# Designing an antibody Fv against a carrier domain-containing protein from Agrobacterium vitis

Target sequence: MTMCDEQAQAQAQAQAQAQALVRHLIAESTEGRVDGATIEDAQGLHEFGIDSLATVSLLVSLAEKTHVDLEDFLDDLETPRSVGELVSLAKTFMLSKPIDA

Starting Fv, with heavy (HC) and light (LC) chains each numbered sequentially: VH: DVQLQESGPSLVKPSQTLSLTCSVTGDLKRYSWSSWIRKFPGNRLEYMGYVYGRDYARYNPSLKSRISITRDTSKNQYYLDLNSVTTEDTATYYCANSSLGYWGQGTLVTVSA VL: DIVLTQSPATLSVTPGNSVSLSCRASQSVYTFFHWYQQKSHESPRLLIKAASESVSGIPSRFSGSGSGTDFTLSINSVETEDFGMYFCQQDFGFPYTFGGGTKLEIK

A model of the two together, with the target as the first chain:
Amino acid sequence: MTMCDEQAQAQAQAQAQAQALVRHLIAESTEGRVDGATIEDAQGLHEFGIDSLATVSLLVSLAEKTHVDLEDFLDDLETPRSVGELVSLAKTFMLSKPIDA
Amino acid sequence: DVQLQESGPSLVKPSQTLSLTCSVTGDLKRYSWSSWIRKFPGNRLEYMGYVYGRDYARYNPSLKSRISITRDTSKNQYYLDLNSVTTEDTATYYCANSSLGYWGQGTLVTVSA
Amino acid sequence: DIVLTQSPATLSVTPGNSVSLSCRASQSVYTFFHWYQQKSHESPRLLIKAASESVSGIPSRFSGSGSGTDFTLSINSVETEDFGMYFCQQDFGFPYTFGGGTKLEIK
Repeated sequence: MTMCDEQAQAQAQAQAQAQALVRHLIAESTEGRVDGATIEDAQGLHEFGIDSLATVSLLVSLAEKTHVDLEDFLDDLETPRSVGELVSLAKTFMLSKPIDA
Repeated sequence: DVQLQESGPSLVKPSQTLSLTCSVTGDLKRYSWSSWIRKFPGNRLEYMGYVYGRDYARYNPSLKSRISITRDTSKNQYYLDLNSVTTEDTATYYCANSSLGYWGQGTLVTVSA
Repeated sequence: DIVLTQSPATLSVTPGNSVSLSCRASQSVYTFFHWYQQKSHESPRLLIKAASESVSGIPSRFSGSGSGTDFTLSINSVETEDFGMYFCQQDFGFPYTFGGGTKLEIK
């Protein structure tokens, strides 16, 4: 396995874990009304009743689970509007250096 | 590194509020999240909740409205309040960072008449 | 709540031998899973993060493996300083939970 193949595998694993975490957090926010396994990246967060304020709450939960400080991202952070955008942000947090490292 | 130390009473009567302080020193930029954990007699650990920033806290549902975790940024202190305690709340209480990689020394709190 | 079941409850070992501790989750926690050591009169100490990632300052004889529901902590060539309690912990689903512990003691 080459260095490029190893990097691609690490990215795919991070993607899968980010998807699992985001789907879980969305399902929690609906108090179980939506099965996380049915959530698709193309869906908008509004489909789950998640408005701008609830999106901030999801970001705080995501930052806590990935051990990042949201203040380090605020200047460059665009508020996600879709599941896929939230997954991409989760992946970014997972690949960043945690505050307690 | 950061150092964490719990302080507060070692004995509390049933029905009272248990109030503990976590004092944080060292590299404060690496401590934006604060968690509370307790260990019951018999080695059972329970995650109680956390606080981040000014207003963001999340609590174990088993503690419901009995628990409050707050902070005073000017003092680098975090506070645990647990209302209406019973003897079942007797435990060693710890504060810790987000990843639970840094823990305080722990403080034993006994709830007894 | 996600239940973590540790086995065995007690493990007796002669120093120099290797051991494995097991923790099983009631549902997948992926790799949001960590191992802690707690010696008498001390605070818990993080040993392995994210199922298998090393932690600075922890001897290399400690290693972790597994993902999903079945996790193992391995201690290669146990030293006398390793005796004490070991706890697993998940932070995938809130509330976060701990296993009941495995006591590692001298045989």

All structures and changes in binding described here are predictions, not measurements.

## Design 1

LC Phe32 rests against target Leu21 and Met94, while LC Asp91 grazes target Lys65 and His67. What happens with histidine in place of Phe32 and alanine in place of Asp91?

Predicted affinity falls sharply, and no reliable binding pose emerges. Polar histidine may suit that hydrophobic patch poorly, though either replacement could be responsible.

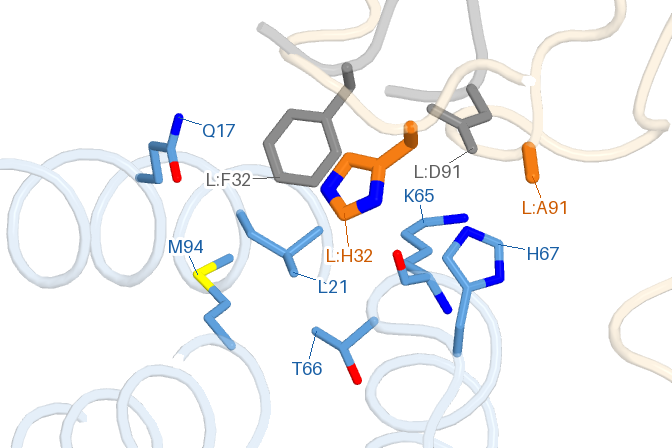
LC Phe32 to histidine and Asp91 to alanine near target Leu21, Lys65 and Met94, with old side chains gray, new ones orange and target residues blue. In every panel, a dashed line is a polar contact in that particular model; a bond that most other predictions lack is treated as absent in the text.

## Design 2

LC Phe92 covers target Ala20, Leu21 and His24, and LC Tyr96 hydrogen-bonds to target Glu64. How do serine in place of Phe92 and phenylalanine in place of Tyr96 fare?

The design is far inferior by the score and cannot be placed with confidence. Removing both a packing ring and a bonding hydroxyl probably undermines contact with two helices.

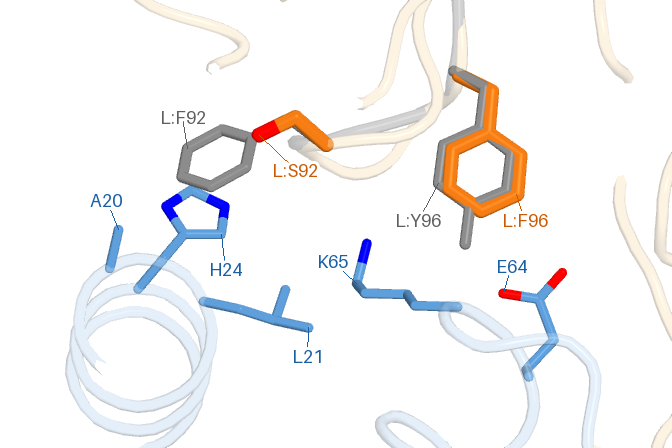
LC Phe92 to serine and Tyr96 to phenylalanine, overlaid on the parent's pose, near target Leu21, His24 and Glu64.

## Design 3

HC Tyr52 hydrogen-bonds to target Asp69 and the Leu70 backbone, and HC Ser98 to target His67 and the Glu64 backbone. What follows from isoleucine in place of Tyr52 and tyrosine in place of Ser98?

By the model, binding is much less likely, and the pose is uncertain. Isoleucine cannot form those bonds, and tyrosine may be too bulky for the serine's site.

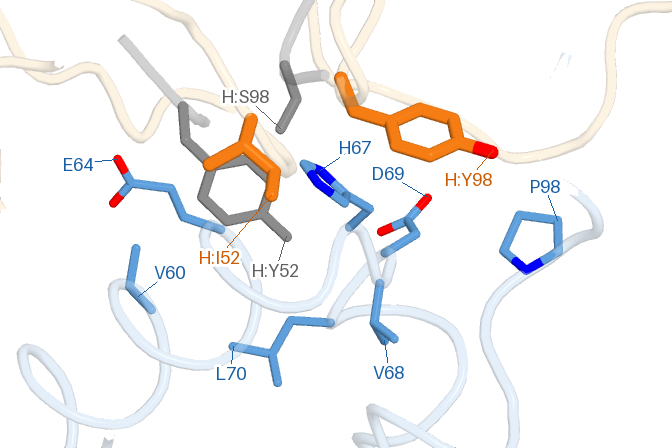
HC Tyr52 to isoleucine and Ser98 to tyrosine near target Glu64, His67, Asp69 and Leu70.

## Design 4

HC Arg58 forms a salt bridge with target Glu28 but lies near target Lys65, and LC Thr31 hydrogen-bonds to target Gln17. What about lysine in place of Arg58 and serine in place of Thr31?

Predicted affinity rises, and this design succeeds the starting Fv as the parent. Lysine keeps the salt bridge without the close approach to Lys65, while serine only brushes Gln17. Reduced repulsion between positive charges plausibly explains the gain.

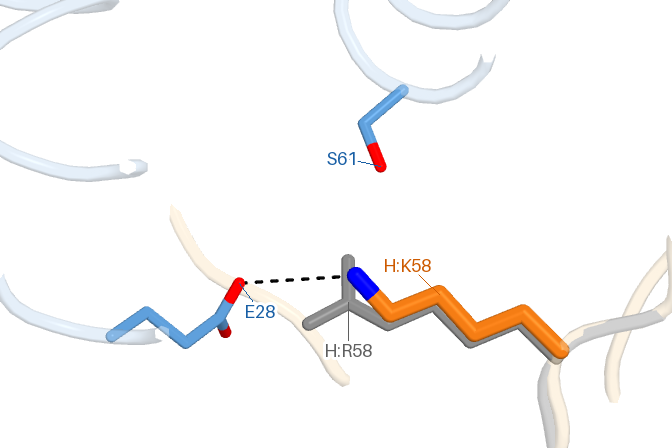
HC Arg58 to lysine near target Glu28 and Ser61.

## Design 5

LC Phe92 lies against target Ala20, Leu21 and His24, and LC Tyr96 now hydrogen-bonds to target Glu64 and Lys65. What comes of glutamine in place of Phe92 and lysine in place of Tyr96?

The modelled interface deteriorates greatly. Lysine gains a salt bridge with Glu64, but glutamine holds only His24, also losing a backbone bond to Lys65. Lost hydrophobic packing may outweigh the new charge pair.

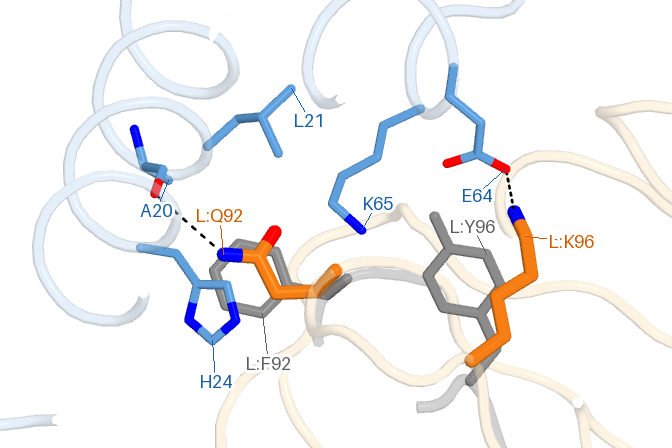
LC Phe92 to glutamine and Tyr96 to lysine near target Leu21, His24 and Glu64.

## Design 6

HC Lys58 pairs with target Glu28, and LC Ser31 scarcely reaches target Gln17. How do serine in place of Lys58 and threonine in place of Ser31 compare?

Predicted affinity is far lower, with no dependable pose. Threonine merely restores the starting residue, so suspicion falls on the short, neutral serine, which cannot form the salt bridge.

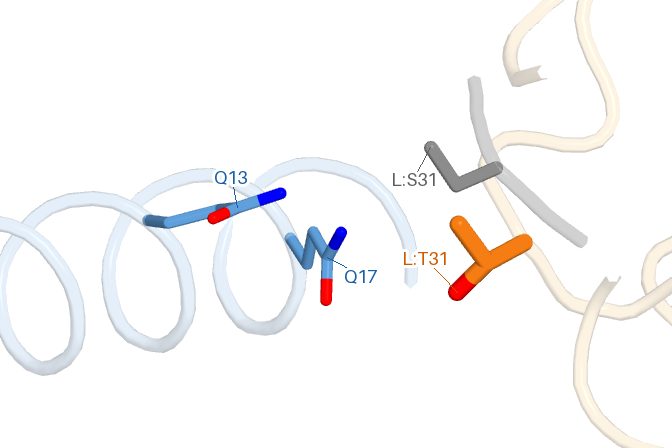
LC Ser31 to threonine near target Gln13 and Gln17.

## Design 7

HC Tyr52 contacts target Val60, Asp69 and Leu70, while LC Phe94 skims target His24, Glu28 and Lys65. What happens with alanine in place of Tyr52 and leucine in place of Phe94?

The design is much less likely to bind, by the model, and its placement is unresolved. Alanine offers neither tyrosine's ring nor its hydroxyl, probably the larger loss of the two.

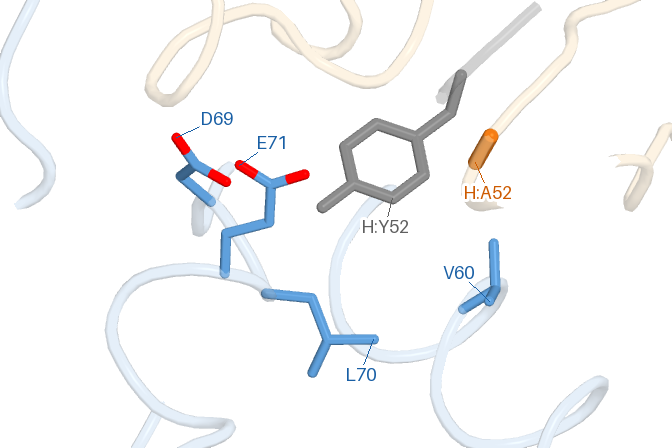
HC Tyr52 to alanine near target Val60, Asp69 and Leu70.

## Design 8

HC Tyr52 hydrogen-bonds to target Asp69 and Leu70, and LC Tyr96 to target Glu64 and Lys65. What results from tryptophan in place of Tyr52 and glutamine in place of Tyr96?

Predicted affinity falls steeply. Tryptophan packs against target Val60 and Leu70 but makes neither hydrogen bond, and glutamine keeps only the bond to Glu64. Packing alone seems a poor substitute for these polar contacts.

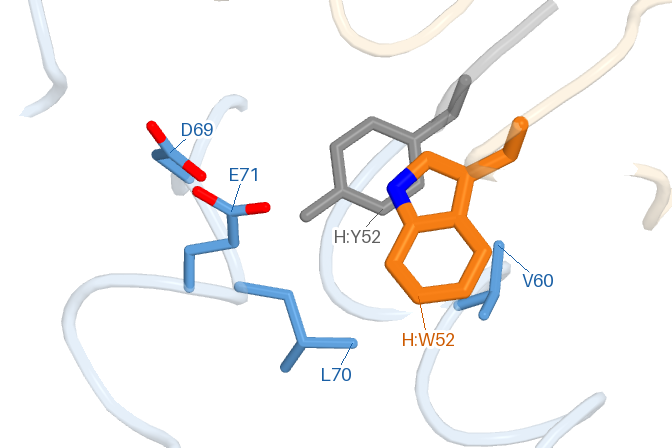
HC Tyr52 to tryptophan near target Val60, Asp69 and Leu70.

## Design 9

HC Gly101 has no consistent target contact, and LC Ser31 lightly touches target Gln17. What about leucine in place of Gly101 and threonine in place of Ser31?

The modelled interface improves, making this the parent. Threonine bonds to Gln17 through both backbone and side chain, and LC Tyr30 packs there too. Leucine just brushes target Asp100, whose backbone gains a bond from HC Arg30. Together these gains apparently outweigh lost HC bonds to target Val68 and Asp69.

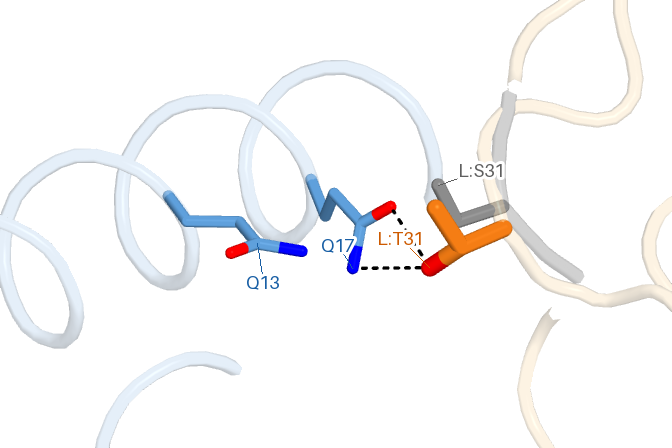
LC Ser31 to threonine beside target Gln13 and Gln17.

## Design 10

HC Tyr52 packs against target Val60 and Leu70 and bonds to the latter's backbone, while HC Ser99 touches target His67 and bonds to target Asp100. How do phenylalanine in place of Tyr52 and glutamine in place of Ser99 fare?

By the score, the design is far inferior, and no trustworthy pose is found. The missing hydroxyl, the longer glutamine or both may disrupt the hydrogen bonding.

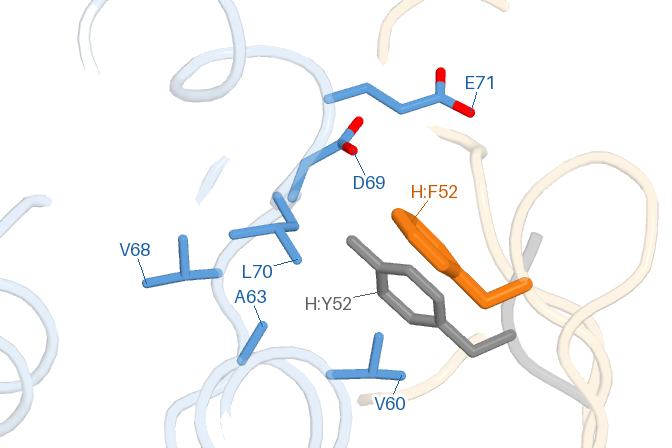
HC Tyr52 to phenylalanine near target Val60, Asp69 and Leu70.

## Design 11

HC Arg30 bonds to the backbone of target Asp100 and Ala101, and LC Phe92 covers target Ala20, Leu21 and His24. What follows from lysine in place of Arg30 and leucine in place of Phe92?

Predicted affinity is lower. Lysine keeps the Ala101 bond and leans on target Ile99 and Asp100, but leucine packs only against His24. That reduced coverage may explain the drop, along with loss of the HC Lys58 salt bridge.

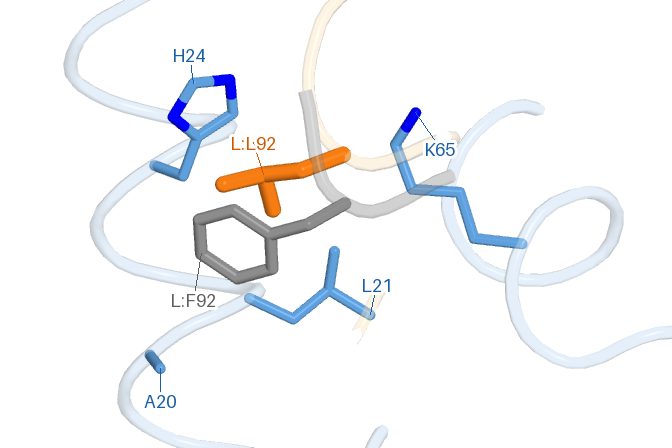
LC Phe92 to leucine near target Ala20, Leu21 and His24.

## Design 12

HC Tyr56 rests on target Ser57 and Val60 and bonds to target Ser61, while LC Thr31 bonds to target Gln17. What comes of lysine in place of Tyr56 and isoleucine in place of Thr31?

The model finds binding much less likely and settles on no clear pose. Lysine probably cannot reproduce the ring's flat packing, and isoleucine lacks threonine's hydroxyl.

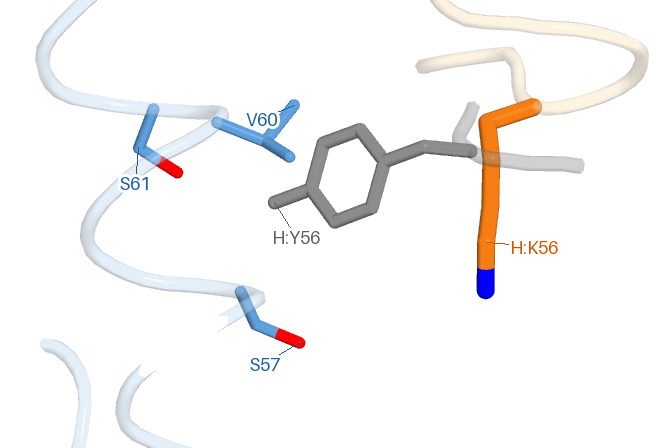
HC Tyr56 to lysine near target Ser57, Val60 and Ser61.

## Design 13

HC Tyr52 engages target Val60 and Leu70, and LC Thr31 holds target Gln17. What happens with isoleucine in place of Tyr52 and asparagine in place of Thr31?

Predicted affinity falls a long way, leaving the geometry uncertain. Isoleucine cannot bond to the Leu70 backbone, and asparagine, though polar, may not match threonine's fit.

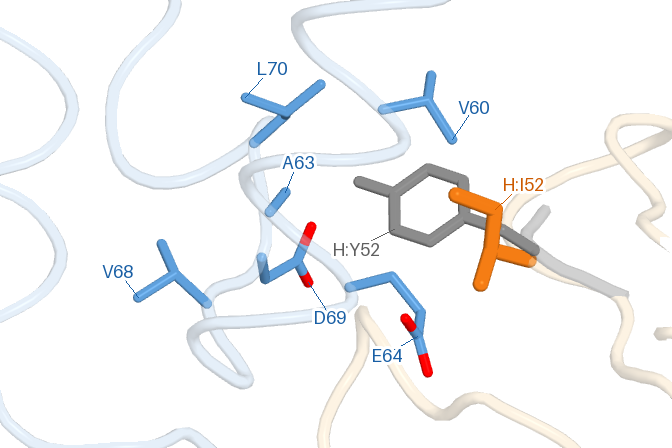
HC Tyr52 to isoleucine, overlaid on the parent's pose, near target Val60, Asp69 and Leu70.

## Design 14

HC Trp33 packs against target Ala63, His67 and Val68, and LC Tyr96 hydrogen-bonds to target Glu64. How do phenylalanine in place of Trp33 and lysine in place of Tyr96 compare?

The design is superior by the score and becomes the parent. Phenylalanine settles on target Val60, Ala63 and Glu64, lysine forms a salt bridge with Glu64, and HC Tyr52 regains target Asp69. Either replacement could drive the gain. Design 5 carries the same lysine, which suggests that losing LC Phe92 is the main problem there.

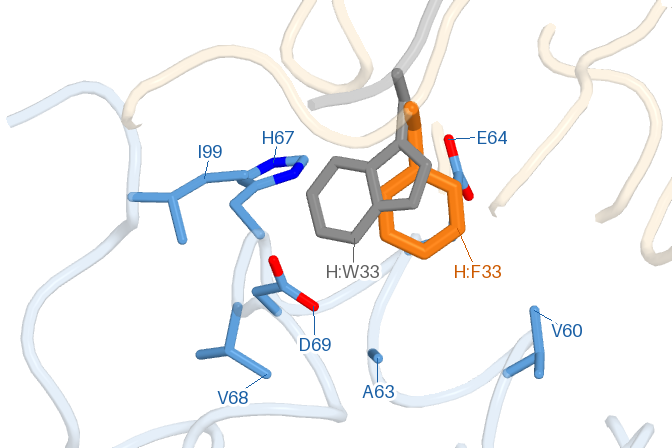
HC Trp33 to phenylalanine near target Val60, Ala63, Glu64 and His67.

## Design 15

HC Tyr52 bonds to target Asp69 and Leu70, while LC Phe94 grazes target His24, Glu28 and Lys65. What results from tryptophan in place of Tyr52 and tyrosine in place of Phe94?

The modelled interface deteriorates. The new LC tyrosine makes only glancing contact, and tryptophan again packs against target Val60 and Leu70 without hydrogen bonds, the likelier cause.

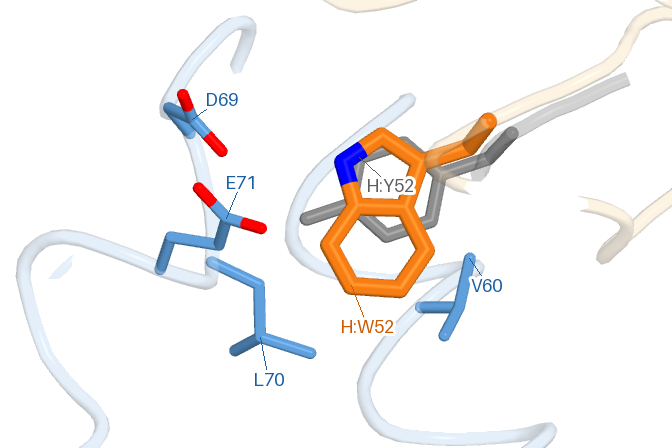
HC Tyr52 to tryptophan beside target Val60, Asp69 and Leu70.

## Design 16

HC Ser99 touches target His67 and bonds to target Asp100, while LC Gly93 skims target His24 and Lys65. What about asparagine in place of Ser99 and tryptophan in place of Gly93?

Predicted affinity falls. Asparagine packs against target Glu64 and His67, and tryptophan against His24, but the Asp100 bond disappears, as do bonds from HC Arg30 and Tyr52. The added packing apparently fails to compensate.

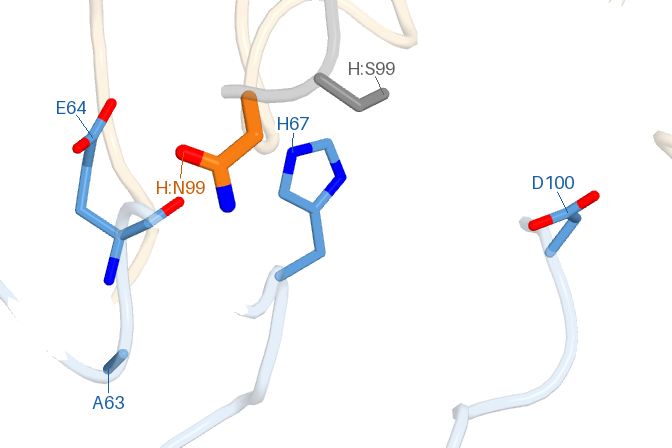
HC Ser99 to asparagine near target Glu64, His67 and Asp100.

## What this target wants from a binder

Design 14 is the best overall, with far higher predicted affinity than the start. It carries phenylalanine in place of HC Trp33, lysine in place of HC Arg58, leucine in place of HC Gly101 and lysine in place of LC Tyr96.

Final sequence: VH: DVQLQESGPSLVKPSQTLSLTCSVTGDLKRYSFSSWIRKFPGNRLEYMGYVYGRDYAKYNPSLKSRISITRDTSKNQYYLDLNSVTTEDTATYYCANSSLLYWGQGTLVTVSA VL: DIVLTQSPATLSVTPGNSVSLSCRASQSVYTFFHWYQQKSHESPRLLIKAASESVSGIPSRFSGSGSGTDFTLSINSVETEDFGMYFCQQDFGFPKTFGGGTKLEIK

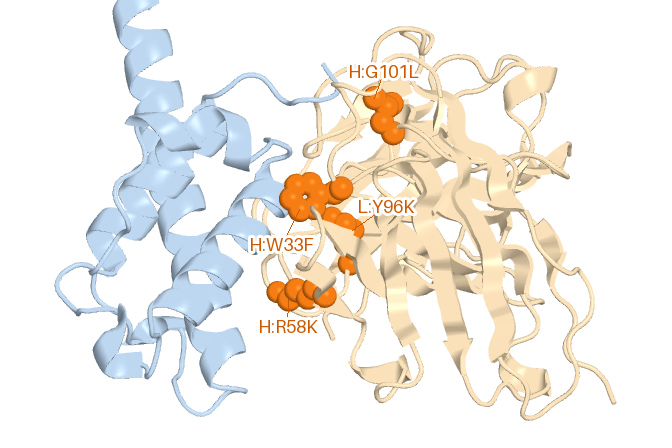
The final complex, with the target pale blue, the binder pale orange and side chains that differ from the start as orange spheres.

Because the replacements come in pairs, preferences at single positions are inferences. The predictions favor aromatic rings on the target's helices: LC Phe32 and Phe92 around target Leu21, and HC Phe33 and Tyr56 around target Val60. They also favor lysines at HC 58 and LC 96, facing target Glu28 and Glu64 respectively.

Hydroxyl groups supply much of the rest. HC Tyr52 combines packing with bonds to target Asp69 and Leu70, and every design replacing it is inferior by the score. Small hydroxyl side chains suit HC 98 and 99, beside target His67 and Asp100, and LC 31, beside target Gln17.

The predictions argue against shrinking LC Phe92, making the packing rings polar, removing the charge at HC 58, enlarging HC Ser98 or Ser99, and trading hydrogen bonds for bulk.